The starting design is a nanobody that sits against the helices of an Hpt domain-containing protein from Vibrio. All structures and binding effects described here are inferred by computation, not observed in experiments.

Target: MSSQSLPILDHTVLERIIEDTGREVLPLLFESYRAESSDWMNTINQAIVDKDTEQLEFGVHSLASTSLSLGVLALGHTARKIEHLCLAGKLDEAVTHHQHLVGLLHSSHQALEQFSNELGSDT

Starting binder: QVQLQESGGGLVQAGGSLRLSCAASGIFDFLNIMAWYRQTPGKQRERIAIIILKTLKSYVDSVKGRFTISRDDAKNTMYLQMNSLIPEDTAVYYCNLLQFEDMSYEGFWGRGTQVTVSS

Structure prediction before any mutation:
Amino acid sequence: MSSQSLPILDHTVLERIIEDTGREVLPLLFESYRAESSDWMNTINQAIVDKDTEQLEFGVHSLASTSLSLGVLALGHTARKIEHLCLAGKLDEAVTHHQHLVGLLHSSHQALEQFSNELGSDT
Amino acid sequence: QVQLQESGGGLVQAGGSLRLSCAASGIFDFLNIMAWYRQTPGKQRERIAIIILKTLKSYVDSVKGRFTISRDDAKNTMYLQMNSLIPEDTAVYYCNLLQFEDMSYEGFWGRGTQVTVSS
């Protein structure tokens, strides 16, 4: 099986955060993450257009770090892979993962919204 | 090992202000959840303020508008600015750090600092 079949979310990390901080923080957490991750994706997109390896590295480092903190797995690991390719000077190879990264951003936002809705429906 | 040290507590008259500090030592980065808790004798610790990641802040209703949590990453320090203090704010205040690493985290607590608000 491919190592690229990581789950979108690690629910265990999110559940621990909620246990420690309370469910009422979840909507704010999701809104903050959506805004930050979208801003980093814009930075990444522009860096690819500019062929700016250092800016690309910075953008994917930030996206990976923020995502993995919240258990946003597939997106975070893909961003980390791109970061490592940037550090190795392999910009062309790094860019081959860009469309996958974009798709994972959208899937991750949808999964976080679903997670929040499902917790709100518990009795 | 990360160690946390609170400072800035003490005795203050009602209506006054204090600024609590929580200095972290050891290896430290931005990927964390930082919070202030307080505890009165015989009661459980309660979280009163939290910073998630860089900028998301949340407060319990009893301190909203009076307390402000902040961080200075260059100094590895979190702060709690406490204004318009009332006797009900009397408690031991603790800082808490959940430091993320990959898919896990480790929690750290300071030893606490006493805040006493006299009427």

Numbering is sequential along each chain, not an antibody scheme. In the binder's CDR1, L31 rests on target S65. In CDR2, I52 meets target L29, and L56 meets target L28 and S32. In CDR3, F100 covers target I17 and S69, M103 reaches target D10, G71 and L73, and Y105 lies against target R16 while hydrogen-bonding to target D20. Framework R47 forms a salt bridge with target E24 and a hydrogen bond to the target T21 backbone.

Each round modifies the template, the best design so far.

## Round 1

Problem: Binder L98 has no steady partner, and D102 grazes target L68. What does L98->A + D102->V do?

Solution: The variant is a poorer predicted binder and is dropped. It cannot be placed reliably on the target, so contacts offer no explanation.

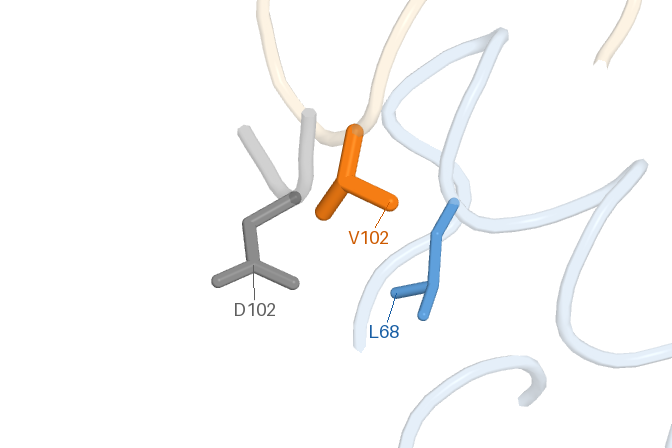
D102->V beside target L68, with the old side chain gray, the new one orange and the target blue. Each close-up shows one of several predicted models, with close polar atoms joined by dashes; the discussion ignores those that don't recur across predictions.

## Round 2

Problem: Binder T55 brushes target E36, while M103 lies against target D10, G71 and L73. How does T55->K + M103->N fare?

Solution: Predicted binding is about the same, and the template stays. K55 finds no steady partner, and N103 only skims target V13. Binder Y105 moves its hydrogen bond from target D20 to the target S69 backbone. Methionine's packing seems dispensable.

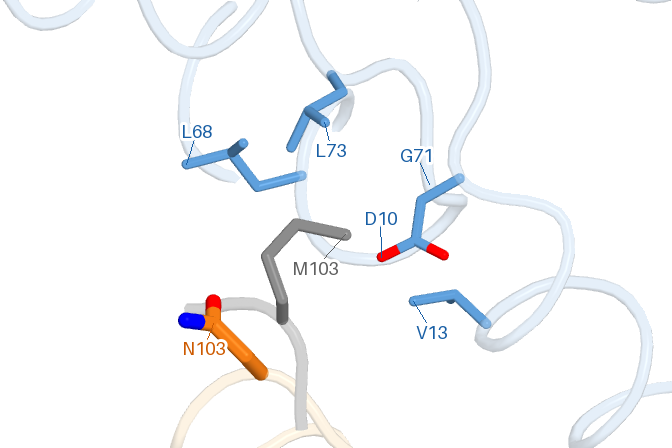
M103->N with target D10, V13, L68, G71 and L73.

## Round 3

Problem: Binder K54 grazes target E36 and W40, and L56 rests on target L28 and S32. What follows from K54->R + L56->V?

Solution: This is a better predicted binder and becomes the template. The pose shifts, bringing binder F100 onto target L68. R54 has no steady contact and V56 only faint ones, so neither obviously explains the gain.

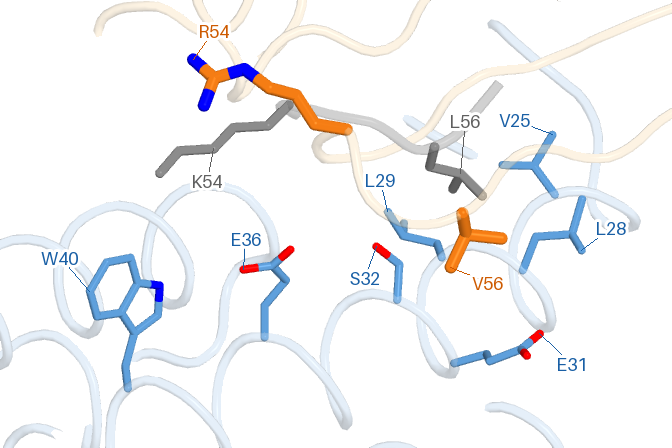
L56->V + K54->R near target L28, S32, E36 and W40.

## Round 4

Problem: Binder L31 now lacks a steady partner, and I33 just reaches target I17. What about L31->N + I33->V?

Solution: The result is a poorer predicted binder with no dependable pose, and it is discarded. The original hydrophobic side chains may help shape CDR1.

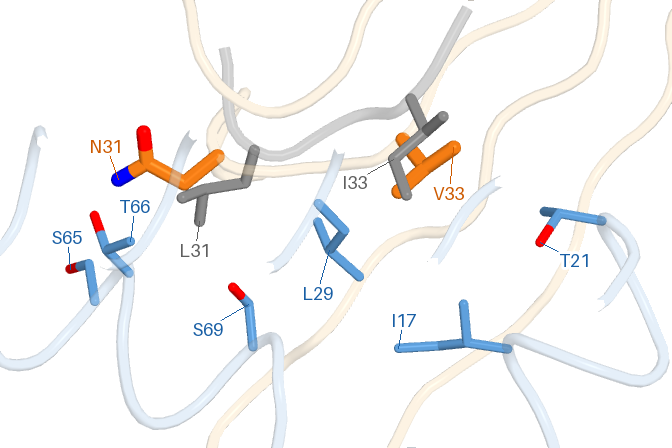
L31->N + I33->V with target I17, L29, S65 and S69.

## Round 5

Problem: Binder L53 lies against target S32, Y33 and E36, while L98 brushes target D20. Where does L53->I + L98->V lead?

Solution: To a poorer predicted binder, so the template holds. In a shifted pose, I53 only skims target S32 and E36, and V98 has no steady contact. Branching near the backbone may fit one or both sites less well.

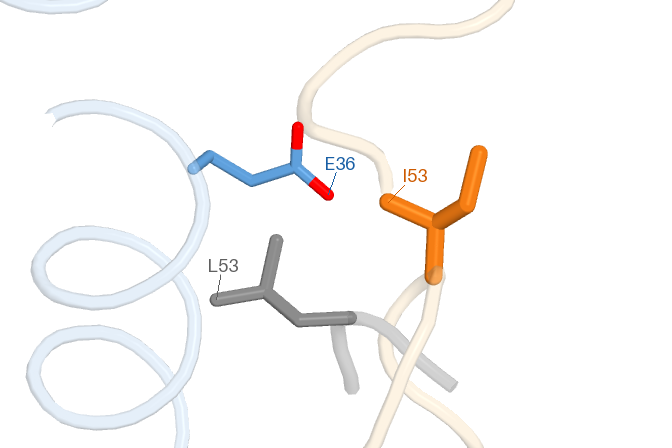
L53->I beside target E36, with the old binder laid onto the new pose.

## Round 6

Problem: Binder L53 has those same partners, and Y105 touches target V13 and S69, hydrogen-bonding to the latter's backbone. How does L53->M + Y105->A compare?

Solution: It is a poorer predicted binder and is set aside. M53 keeps leucine's partners, but A105 merely grazes target D20 as the pose moves. Losing the tyrosine ring and its hydrogen bond is a plausible cause.

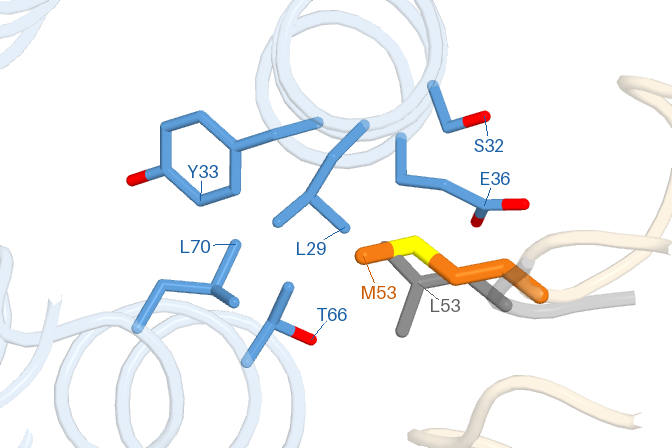
L53->M with target L29, S32, Y33 and E36.

## Round 7

Problem: Binder T55 lightly touches target S32, and V56 skims target L28 and S32. What does T55->S + V56->L bring?

Solution: A comparable predicted binder, leaving the template unchanged. S55 has no steady partner, while L56 settles against target L28, E31 and S32. The shifted pose takes binder F100 off target L68, perhaps offsetting the added packing.

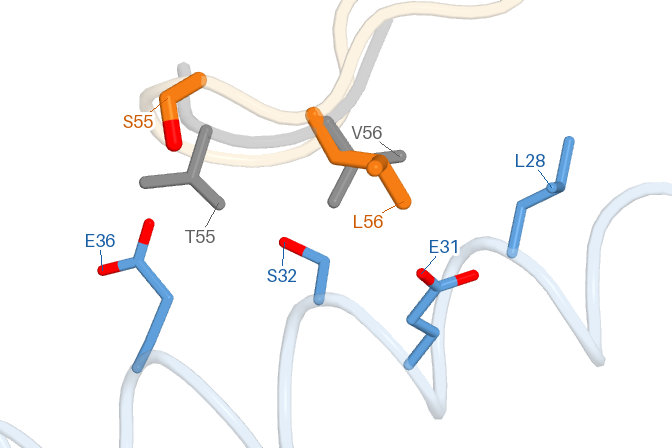
V56->L + T55->S with target L28, E31, S32 and E36.

## Round 8

Problem: Binder I52 contacts target L29, and M103 contacts target L73. What happens with I52->T + M103->Y?

Solution: A far better predicted binder emerges and becomes the template. In its new pose, T52 meets target L28 and S32. Y103 lies across target A64, S65, L68 and R80, hydrogen-bonding to R80 and, through its backbone, to S65. A broad ring with a polar tip probably suits this mixed surface, though either substitution could contribute.

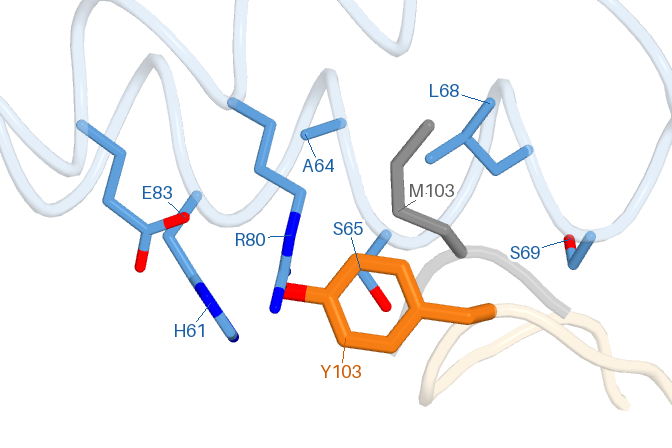
M103->Y with target A64, S65, L68 and R80, the old binder laid onto the new pose.

## Round 9

Problem: Binder F30 rests on target S62, and F100 on target I17, L29, S69 and L70. What is the effect of F30->Q + F100->H?

Solution: Predicted binding hardly changes, and the template stays. Q30 just reaches target T66, and H100 target S69. The pose shifts and binder I33 and I50 pick up target V25, which may compensate.

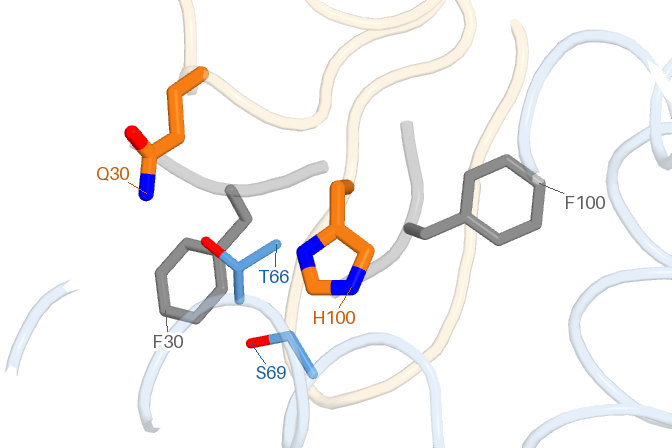
F100->H + F30->Q with target T66 and S69, the old binder laid onto the new pose.

## Round 10

Problem: Binder R54 now touches target A35 and forms salt bridges with target E36 and D39. Y103 spans target A64, S65, L68 and R80. How does R54->Y + Y103->N fare?

Solution: It is a far poorer predicted binder and is dropped. Y54 meets target L29, S32, Y33 and E36 in an altered pose, while N103 only brushes target V13. Lost charge pairing, lost ring packing or both are likely responsible.

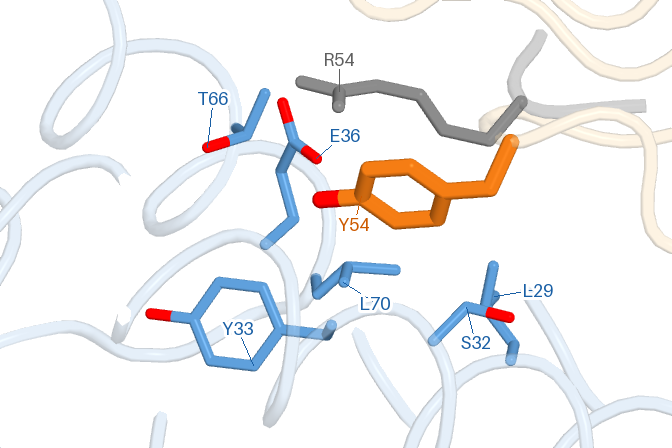
R54->Y with target L29, S32, Y33 and E36, the old binder laid onto the new pose.

## Round 11

Problem: Binder S58 grazes target L28, and Y103 holds the patch around target S65 and R80. What comes of S58->T + Y103->H?

Solution: A far poorer predicted binder, with no reliable pose; the template stands. Together with round 10, this suggests that the template depends on Y103, although neither round changes it alone.

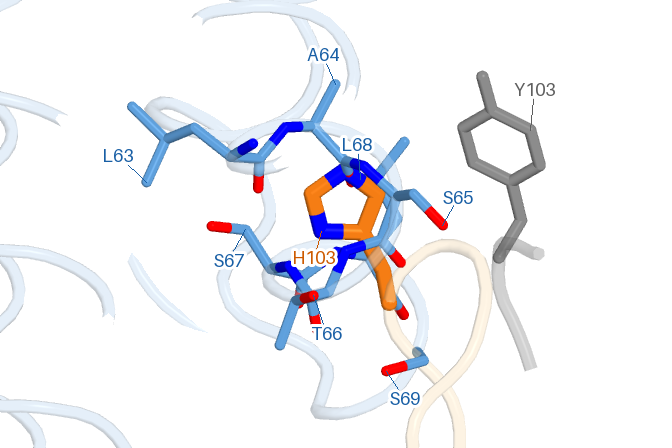
Y103->H near target A64, S65 and L68, with the variant laid onto the earlier design's pose.

## Round 12

Problem: Binder D29 skims target W40, and F100 sits among target I17, L29, S69 and L70. What about D29->E + F100->Y?

Solution: This pair gives a far poorer predicted binder and is not kept. Its placement is uncertain. Since the smaller, polar histidine is tolerated at 100, tyrosine's extra length may be the difficulty, but E29 could also matter.

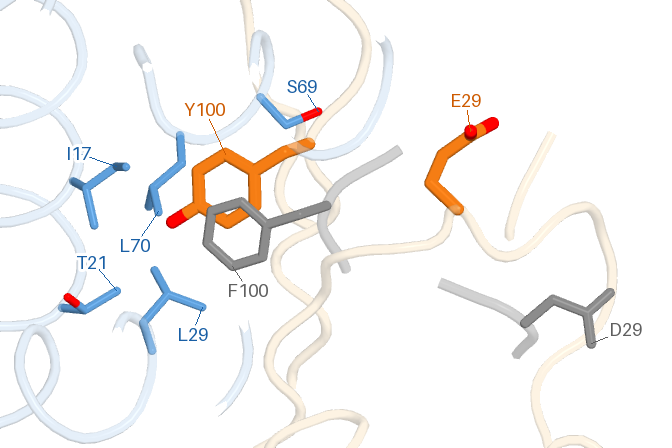
F100->Y + D29->E with target I17, T21, L29, S69 and L70.

## Round 13

Problem: Binder L53 now only brushes target S32 and E36, and D102 makes a backbone hydrogen bond to target S65. What does L53->W + D102->E do?

Solution: It yields a far better predicted binder, the new template. W53 covers target L29 and S32 and hydrogen-bonds to target E36. E102 lies along target S65 and L68, with a backbone hydrogen bond to target S69 and a salt bridge to target R80. Both larger side chains plausibly span gaps their predecessors leave open.

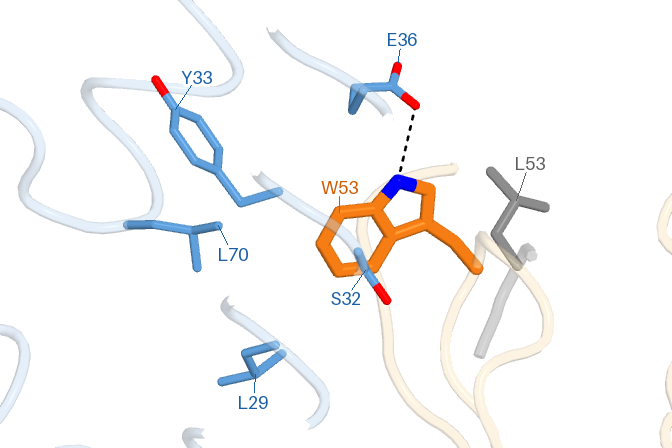
L53->W with target L29, S32, Y33, E36 and L70.

## Round 14

Problem: Binder I33 lightly touches target V25 and L29, and K57 grazes target L28. How does I33->L + K57->T compare?

Solution: It is a similar predicted binder, so the template is retained. Both new residues make the same faint contacts as the old.

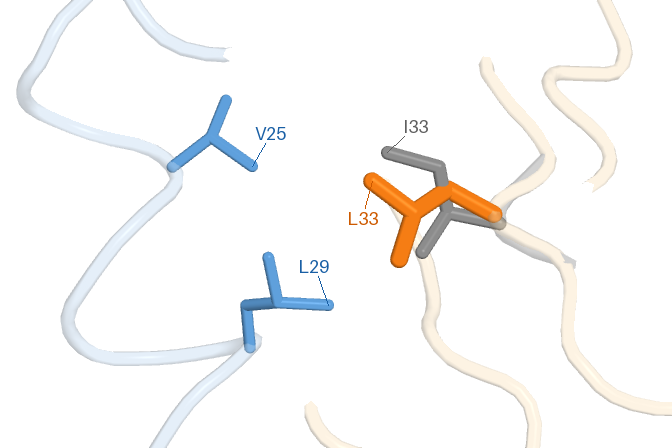
I33->L with target V25 and L29.

## Round 15

Problem: Binder I33 still skims target V25 and L29. Y105 lies on target R16, I17 and D20, hydrogen-bonding to D20 and the R16 backbone. What follows from I33->L + Y105->H?

Solution: The variant is a better predicted binder and is carried forward. L33 rests against target L29, and H105 keeps tyrosine's packing and its bond to target D20. Binder E101 gains a backbone hydrogen bond to target S69. Because L33 also appears in the neutral round 14, the compact histidine is the likelier contributor, though it is never tested alone.

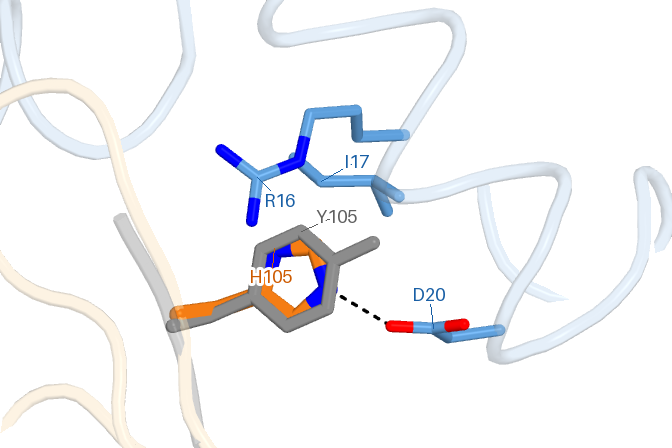
Y105->H with target R16, I17 and D20.

## What the target wants

The best design overall is that of round 15, a far better predicted binder than the start. It carries I33->L + I52->T + L53->W + K54->R + L56->V + D102->E + M103->Y + Y105->H.

Final binder: QVQLQESGGGLVQAGGSLRLSCAASGIFDFLNLMAWYRQTPGKQRERIAIITWRTVKSYVDSVKGRFTISRDDAKNTMYLQMNSLIPEDTAVYYCNLLQFEEYSHEGFWGRGTQVTVSS

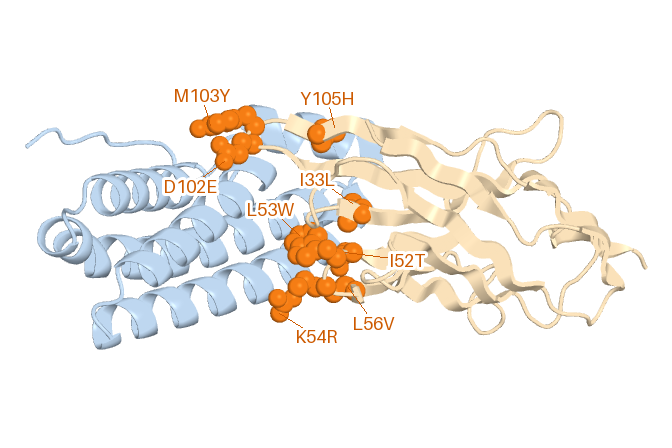
The whole final complex, with the target pale blue, the binder pale orange and side chains that differ from the start as orange spheres.

The predictions favor a CDR2 that combines packing with polar bonds: a small hydroxyl residue at 52 for target S32, tryptophan at 53 for target L29 and E36, and arginine at 54 for target E36 and D39. Framework R47 supplies another positive charge, opposite target E24.

In CDR3 they favor phenylalanine at 100 against hydrophobic target I17, L29 and L70, and glutamate at 102 reaching target R80. Position 103 prefers tyrosine, which ends up on target V13 and L68, and 105 a ring that can hydrogen-bond to target D20.

They disfavor smaller replacements for Y103, alanine at 105, tyrosine at 100, isoleucine or methionine at 53, and shortening L98. Because the substitutions come in pairs, each of these single-position preferences remains an inference.